# Side-chain changes at the interface of a nanobody and a glycosyl transferase protein

The target is a bacterial glycosyl transferase family 28 C-terminal domain-containing protein.

Target sequence: MIFVCVGSRKFQFNRLIEKIDELVGAGFIKDEVFAQTAATTYIPKYIESKPYLSSDEFRLYQSRADLIITHGGTGAMLGALKLGKQVIAVPRLFKYGEHSDDHQTQVAGVLENQGYLRCVLDVDELLETIERLEKNPIEKKYTNPSQVVSIIEQFIMKGS

Starting nanobody (VHH) sequence: QVQLQESGGGLVQAGGSLRLSCAASGSTFDIQDVGWYRQAPGKQRELLASIDLDGNTTYADSVKDRFTISRDNAKNTVYLQINSLKPEDTAVYYCNSYDGRIFAKRQIYWGQGTQVTVSS

The two are predicted to dock like this:
């Protein structure tokens, strides 16, 4: 199962949800896909989706998933990594009206550079990234949450 | 190729129990991770429980005290025991599984569904 989550933001994430739905509809993704869509305005044709999930529903989908495709929210990315899941982060970008800034790219970039997940900025690279993870899964385990948070904070402060 | 078949549904009074079965037939396909779902008329299909190949289980909180998922690998079958049934549990119940490990390219298989009707 592939679980797609976009957070609880008031902003749409049409770019991600539409791309996933297209990949399923074209037969490039054959696995079960469920998407939490929040304020996304695109209505999926092929994937199952729900705007908002209860804590129980979210936990159940995360637990069943083999791959989690998530927005670049720190809590969402770290929560998936704590469960030992394969993770692709797709940061929300200001230029597409998905967020008020581009700050998600910073945290997602740090986690990718540390080898915990793959970061995808252009959704046209998403299928290739999925295929690379299938062939070469990430084996680095998220075992020291406090150290990882400290690395993120140091990186962000250094860039200021 | 691979066909999943649900069975064990039917009409039951509130407070009753049913045992649903999910089996692969007509092939050498070994059932992998299984999800049990239900869909009531006019509602979205919902995931109720899952069991992996090693027997680890996960449940929706709404059903965890009443439903039990189990597997018998010798029979290539997964079961869903559904107890203390309520009229709200009335739905078509589905199972699914898949034919391999590759998350984007593996083929997922659904059963045809089995009707559960709970009378008050």
């Amino acid at each position: 199962m592939i679980f797609v989550c976009v957070g609880s933001r008031k902003f749409q994430f049409n770019r991600l949800i539409e791309k996933i739905d297209e990949l399923v509809g074209a037969g490039f993704i054959k696995d079960e896909v469920f998407a939490q869509t929040a304020a996304t305005t695109y209505i999926p044709k092929y994937i199952e989706s729900k705007p908002y999930l209860s804590s129980d529903e979210f936990r159940l989908y995360q637990s069943r998933a083999d791959l989690i495709i998530t927005h670049g929210g720190t809590g969402a990315m770290l929560g998936a990594l704590k469960l030992g899941k394969q993770v692709i982060a797709v940061p929300r970008l200001f230029k597409y009206g998905e967020h008020s800034d581009d700050h998600q790219t910073q945290v997602a970039g740090v986690l990718e550079n540390q080898g915990y997940l793959r970061c995808v900025l252009d959704v046209d690279e998403l299928l290739e990234t999925i295929e690379r993870l299938e062939k070469n899964p990430i084996e680095k385990k998220y075992t020291n949450p406090s150290q990882v948070v400290s690395i993120i904070e140091q990186f962000i402060m250094k860039g200021s | 190729q691979v066909q999943l078949q649900e069975s064990g549904g039917g009409l039951v009074q509130a407070g009753g129990s049913l045992r649903l079965s999910c089996a692969a037939s007509g092939s050498t396909f070994d059932i992998q991770d299984v999800g049990w779902y239900r869909q009531a008329p006019g509602k979205q299909r919902e995931l109720l429980a899952s069991i992996d190949l090693d027997g680890n289980t996960t449940y929706a909180d709404s059903v965890k005290d009443r439903f039990t998922i189990s597997r018998d690998n010798a029979k290539n079958t997964v079961y869903l025991q559904i107890n203390s049934l309520k009229p709200e549990d009335t739905a078509v119940y589905y199972c699914n599984s898949y034919d391999g490990r590759i998350f984007a390219k593996r083929q997922i298989y659904w059963g045809q569904g089995t009707q559960v009707t709970v009378s008050s």

Every structure described here is predicted, and every binding outcome is computed from those structures rather than measured.

## CDR3 and the neighbouring CDR1

Upon the change p.Ile102Gly in the binder's CDR3 (numbering is sequential, not by an antibody scheme), the complex is predicted to form far more readily. Ile102 rests against target Glu134, whereas glycine only grazes the surface. Binder Phe103 now reaches target Ile2, and binder Tyr59 and Asp61 gain backbone hydrogen bonds, although binder Tyr37 loses its packing against target Glu32. Removing the side chain probably gives the loop room and flexibility to settle. This candidate becomes the baseline.

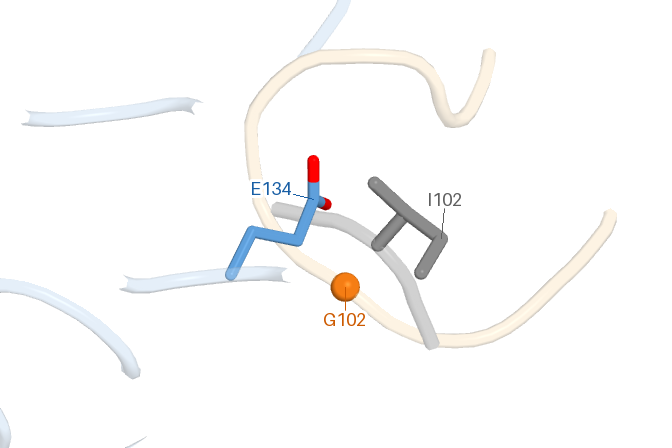
The change p.Ile102Gly beside target Glu134, with the old side chain in gray, the new residue in orange and the target's residues in blue. Throughout, dashed lines are the polar contacts of just the one model drawn; a bond that most other predictions lack is treated as absent in the text.

For p.Tyr98Asp, also in CDR3, the computed consequence is a large loss in complex formation. Tyr98 hydrogen-bonds to the backbone of target Met1 and to target Asp31, against which it also lies. The aspartate variant cannot be placed reliably on the target. Losing the ring and bringing a negative charge to an acidic patch are both plausible causes.

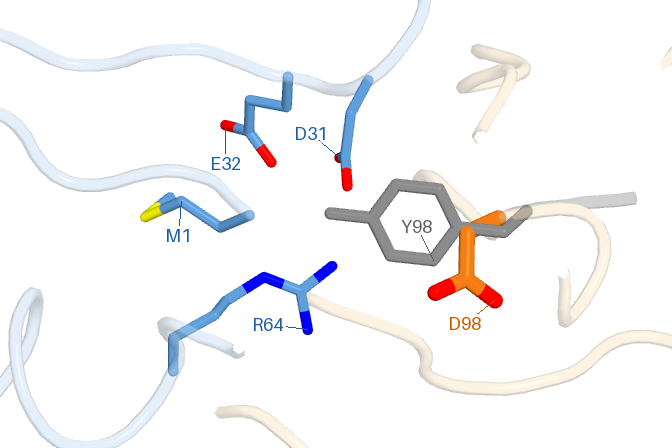
The p.Tyr98Asp variant laid onto the baseline pose, with target Met1, Asp31, Glu32, and Arg64.

The p.Tyr98Met variant's predicted grip on the target is far looser than the baseline's. Again no dependable binding arrangement emerges. Because methionine is neutral, charge repulsion cannot explain both results; a flexible hydrophobic chain appears to be a poor substitute for a flat, polar ring.

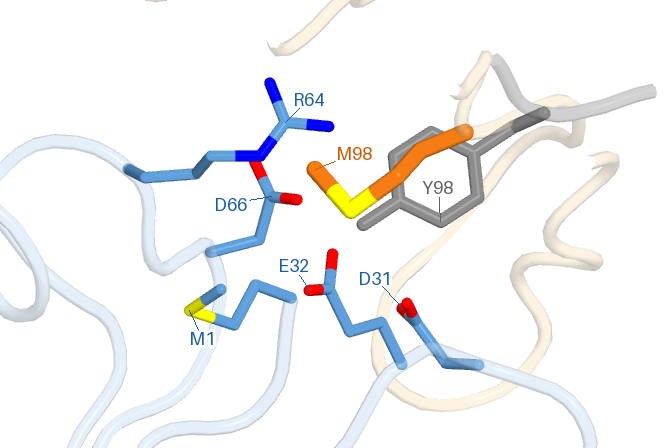
The p.Tyr98Met variant laid onto the baseline pose, with target Met1, Asp31, Glu32, Arg64 and Asp66.

When p.Asp33Glu is introduced into CDR1 of the baseline, modelled binding is greatly weakened. Both acids lie near the like charge of target Asp66, but the longer glutamate also forms a salt bridge with target Arg64. Meanwhile, backbone hydrogen bonds disappear between binder Asp61 and target Asp56, and between binder Arg106 and target Asp31. The new ion pair may come at the expense of the wider fit.

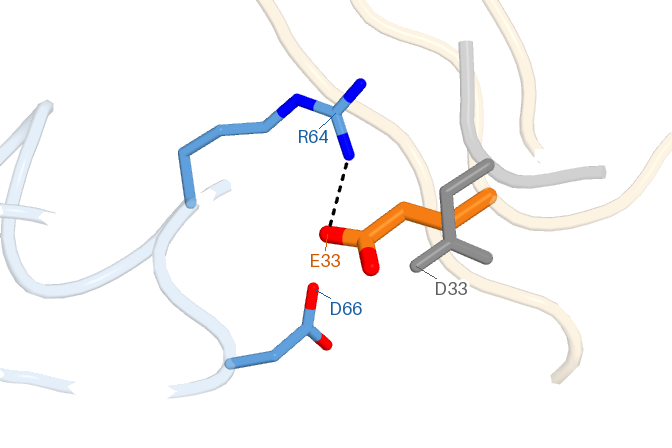
The change p.Asp33Glu beside target Arg64 and Asp66.

With p.Phe103Ala and p.Ile108Lys together in CDR3, expected affinity falls sharply. In the baseline, Phe103 nestles among target Ile2, Asp66, Leu67, Ile130, Leu133 and Glu134, while Ile108 leans on target Glu32. The candidate has no trustworthy pose. Alanine would leave a largely hydrophobic site unfilled, but its effect cannot be separated from that of the lysine.

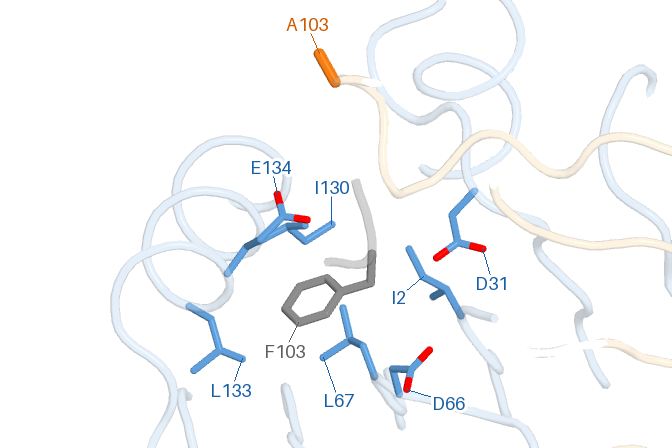
The change p.Phe103Ala laid onto the baseline pose, with target Ile2, Leu67, Ile130 and Leu133 among the residues drawn.

## CDR3 along the target helix bearing Glu131 and Glu134

Upon p.Lys105His, the modelled complex forms more readily. Lys105 makes a salt bridge with target Glu131. Histidine gives this up but still lies against that residue, and hydrogen-bonds to both Glu131 and Glu134 of the target, with a backbone bond to the latter as well. A compact ring that engages both glutamates seems to suit this helix better than a flexible cation. The change is carried forward.

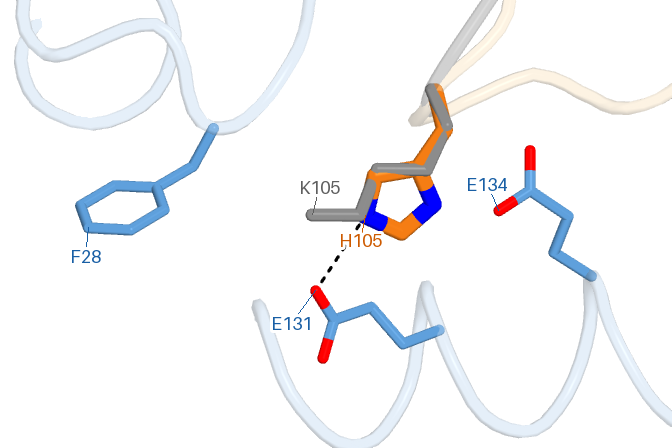
The change p.Lys105His beside target Phe28, Glu131 and Glu134.

The predicted consequence of p.His105Arg is a large loss in complex formation. Arginine restores the salt bridge with target Glu131 but forfeits the histidine's packing and its bonds to target Glu134. Taken with the lysine, this suggests that hydrogen-bond geometry matters more here than complementary charge.

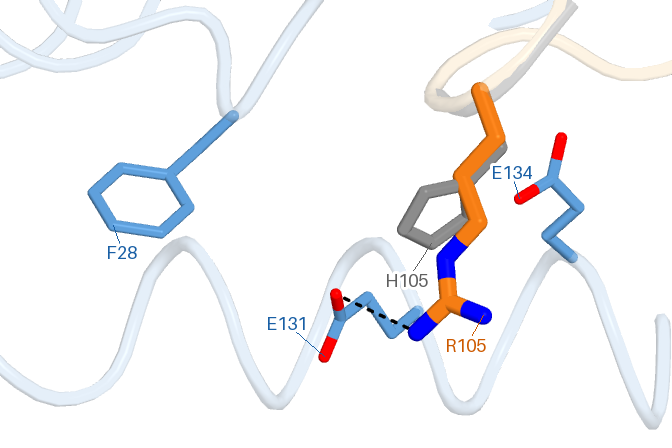
The change p.His105Arg beside target Phe28, Glu131 and Glu134.

The p.Gly102Phe variant's computed hold on the target is much looser than before. Where glycine makes only glancing contact, phenylalanine presses against target Asp66 and Pro137, and its loop neighbours gain some packing too. However, binder Phe103 loses target Ile2 and its backbone bond to target Glu134, and binder His105 loses its hydrogen bond to target Glu131. As with isoleucine, bulk at position 102 appears to displace more valuable interactions.

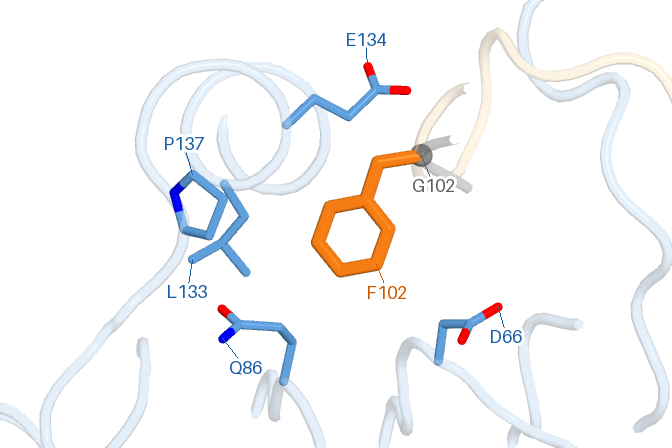
The change p.Gly102Phe beside target Asp66, Gln86, Leu133, Glu134 and Pro137.

## CDR2, and CDR3 along the target loop around Asp31

When p.Thr58Ile in CDR2 and p.Ile108Val in CDR3 enter the baseline together, predicted binding improves. Ile58 covers target Leu60 and Ser63 as threonine does, but offers the leucine a more hydrophobic partner. Val108 keeps the packing against target Asp31 and Glu32 and adds a main-chain hydrogen bond with target Lys30. Elsewhere, binder Tyr37 and Ser50 engage target Arg64 and binder Phe103 meets target Gln86, while binder His105 loses its backbone bond to target Glu134. Neither change can be credited alone, and both are kept.

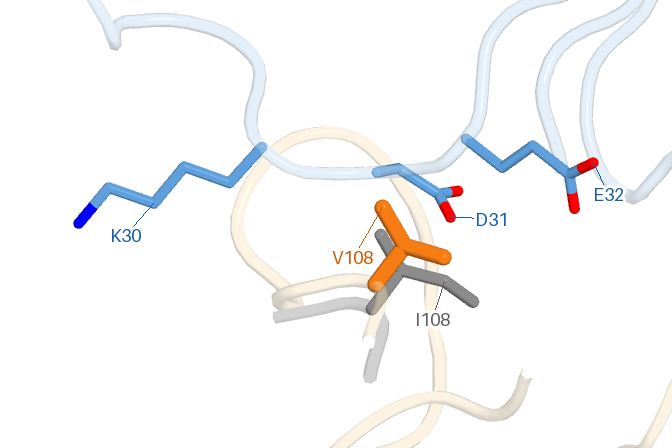
The change p.Ile108Val beside target Lys30, Asp31 and Glu32.

Putting p.Phe103His into the binder makes expected affinity fall steeply. Phenylalanine lies against a patch that includes target Leu67, Ile130 and Leu133, whereas histidine merely brushes target Asp31 and Glu134. The main-chain bond between binder Ala104 and target Lys30 also goes. An aromatic ring is apparently not enough at this site when it is smaller and more polar.

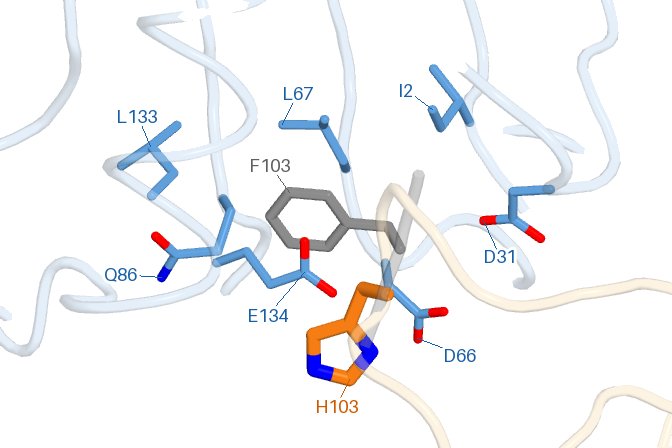
The change p.Phe103His beside target Ile2, Asp31, Asp66, Leu67, Gln86, Leu133 and Glu134.

Upon p.Arg106Phe, the complex is predicted to form far less readily. Arg106 makes salt bridges with target Asp31 and Asp66 and pairs its backbone with that of Asp31. No convincing pose is found with phenylalanine, which presumably cannot compensate these carboxylates as a positively charged guanidinium group does.

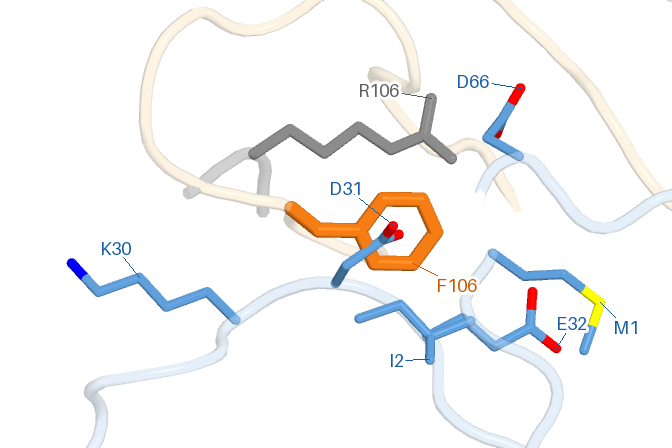
The p.Arg106Phe variant laid onto the baseline pose, with target Met1, Ile2, Lys30, Asp31, Glu32 and Asp66.

For p.Ala104His combined with p.Arg106Tyr, the computed result is a large loss in complex formation. In the baseline, Ala104 pairs its main chain with target Lys30 and Asp31; the candidate's placement is uncertain. Removal of the arginine's salt bridges could suffice, given the preceding result, so the tolerance for histidine at position 104 remains unknown.

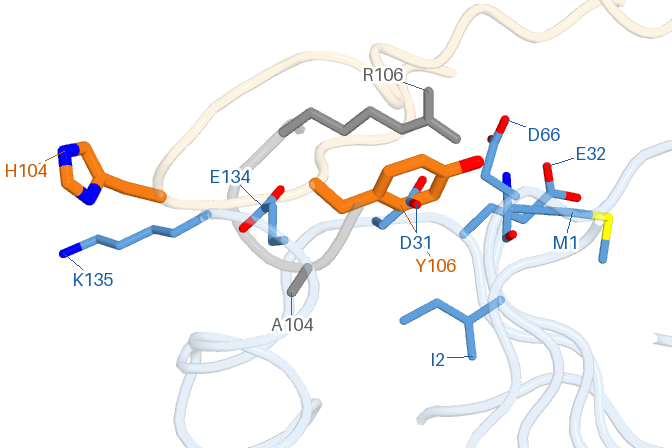
The changes p.Ala104His and p.Arg106Tyr laid onto the baseline pose, with target residues including Asp31, Asp66 and Glu134.

## The surface around target Glu32 and the Arg64 helix

The variant carrying p.Val34Leu and p.Gly35Asp in CDR1 has a far looser predicted grip than the baseline. Both original residues only skim target Arg64, yet their replacement leaves no well-defined complex. Such light contacts do not explain the loss. Crowding or disturbed packing within the nanobody is possible, and either change could be responsible.

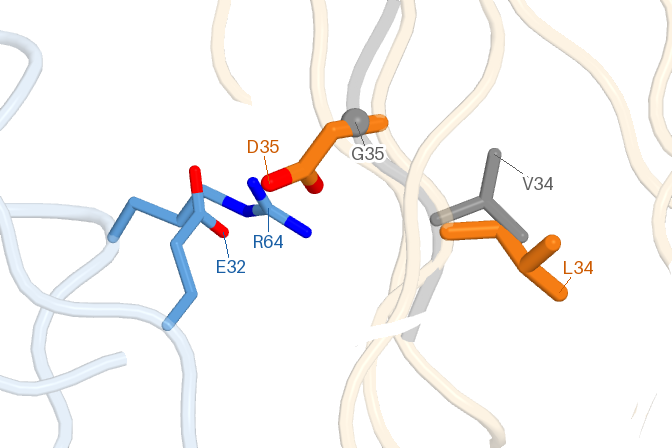
The changes p.Val34Leu and p.Gly35Asp laid onto the baseline pose, with target Glu32 and Arg64.

When p.Tyr98His is introduced into CDR3, modelled binding is essentially unchanged. In the present baseline, Tyr98 hydrogen-bonds to target Glu32 and Arg64 and to the backbone of target Met1; histidine has no persistent target contact. The loop's contacts shift, with binder Ala104 giving up its bond to target Lys30 and settling against target Ile130, Glu131 and Glu134, which may compensate. The tyrosine's hydrogen bonds thus seem dispensable when a ring remains. The baseline keeps tyrosine.

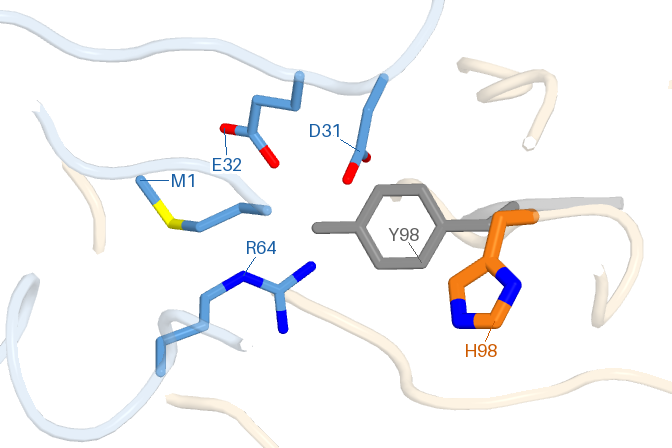
The change p.Tyr98His beside target Met1, Asp31, Glu32 and Arg64.

With p.Tyr59Glu in CDR2, expected affinity holds. Either residue bonds to target Arg59 through the backbone, which probably explains why the side chain matters little. Glutamate forms no salt bridge despite the nearby arginine, and the change is not retained.

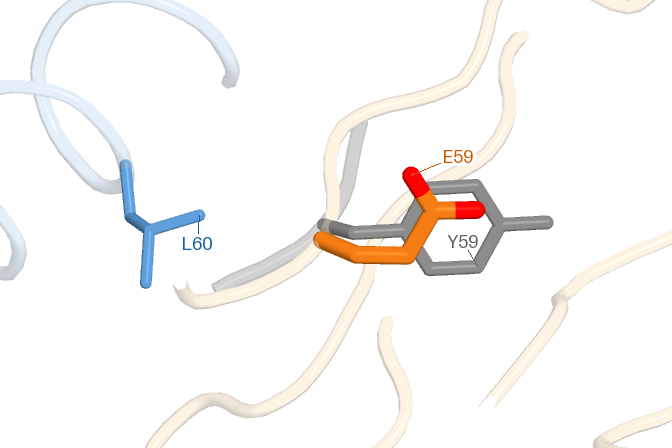
The change p.Tyr59Glu beside target Leu60.

Upon p.Thr28Asn and p.Val34Thr in CDR1, the modelled complex forms about as readily as before. Position 28 has no lasting contact in either form, and Thr34, similar in shape to valine, stays at the fringe of target Arg64. Binder Asp33 gains a salt bridge with that arginine and binder Tyr98 gains packing, without net benefit. Neither change is carried forward.

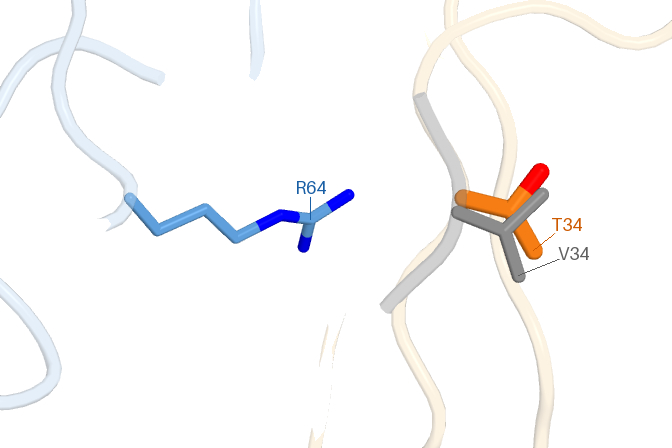
The change p.Val34Thr beside target Arg64.

The change p.Asn96Arg, at the base of CDR3, brings a large predicted loss in complex formation. The small neutral amide of Asn96 hydrogen-bonds to the oppositely charged Glu32 and Arg64 of the target. The arginine variant cannot be positioned with confidence, perhaps because a long cation crowds this site and repels target Arg64.

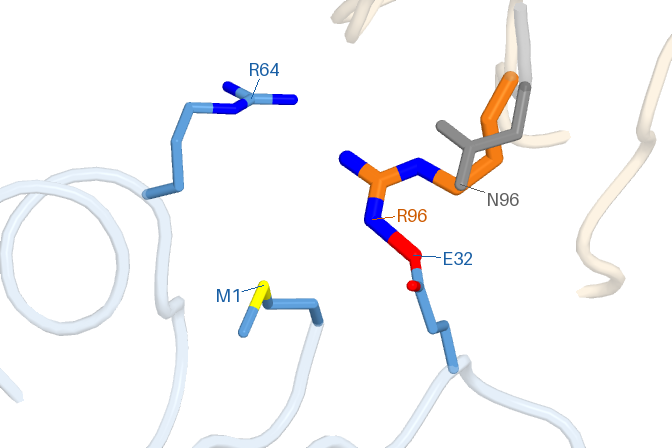
The p.Asn96Arg variant laid onto the baseline pose, with target Met1, Glu32 and Arg64.

Made again on the present baseline, p.Tyr98Asp gives a looser computed grip, though the penalty is less severe than before. Aspartate keeps none of the tyrosine's contacts. The loop gains backbone bonds to target Glu134, but binder Ala104 loses its bond to target Lys30 and binder His105 lets go of target Glu131. Since histidine also lacks steady contacts yet is tolerated, the missing ring or the added negative charge is the likelier cause. Tyrosine stays.

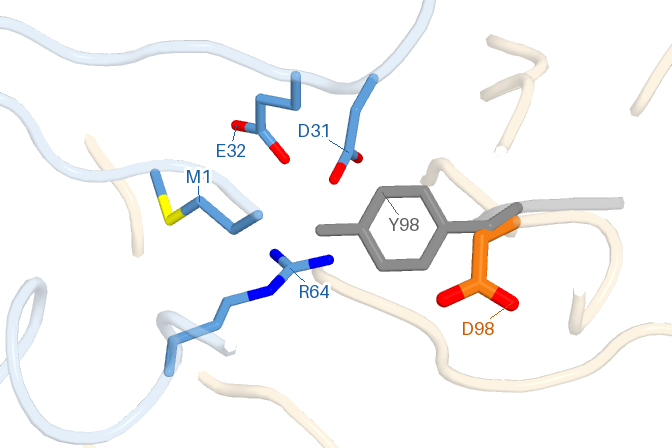
The change p.Tyr98Asp beside target Met1, Asp31, Glu32 and Arg64.

## The interface as a whole

The best design carries p.Thr58Ile, p.Ile102Gly, p.Lys105His and p.Ile108Val. It is predicted to bind far better than the starting nanobody, and its interface is modelled with confidence.

Final sequence: QVQLQESGGGLVQAGGSLRLSCAASGSTFDIQDVGWYRQAPGKQRELLASIDLDGNTIYADSVKDRFTISRDNAKNTVYLQINSLKPEDTAVYYCNSYDGRGFAHRQVYWGQGTQVTVSS

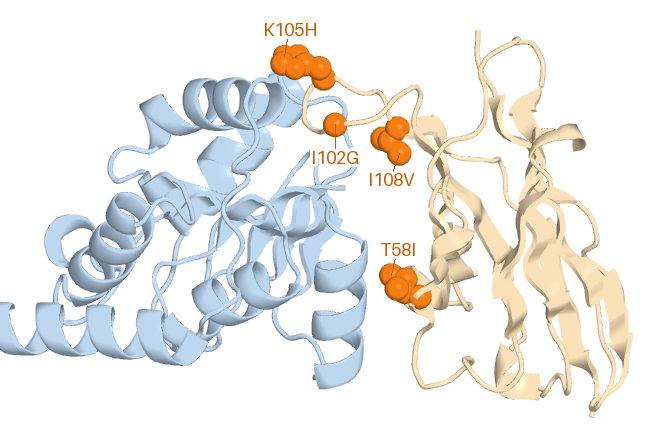
The final complex, with the target in pale blue, the binder in pale orange and the side chains that differ from the start as orange spheres.

The predictions favor a binder anchored through CDR3. Position 103 calls for a large hydrophobic ring against target Leu67, Ile130 and Leu133, and position 106 for an arginine spanning target Asp31 and Asp66. Around these anchors, the preferred residues are glycine at 102, histidine at 105 facing the target's glutamates, a small neutral amide at 96, and a polar ring, tyrosine or histidine, at 98. The main chain of binder residues 104, 106 and 108 pairs with target Lys30 and Asp31. Isoleucine at 58 and valine at 108 are favored as a pair. Framework residues Tyr37, Gln44, Leu47 and Asp61 of the binder also meet the target, but their preferences are untested.

The predictions disfavor bulk at binder position 102, a polar ring at 103, long cations at 96 or 105, an aromatic in place of Arg106, aspartate or methionine at 98, glutamate at 33, and the combination of Leu34 with Asp35. More generally, an added salt bridge or extra packing is no assurance of better predicted binding to this target, especially when it costs the binder its existing backbone hydrogen bonds.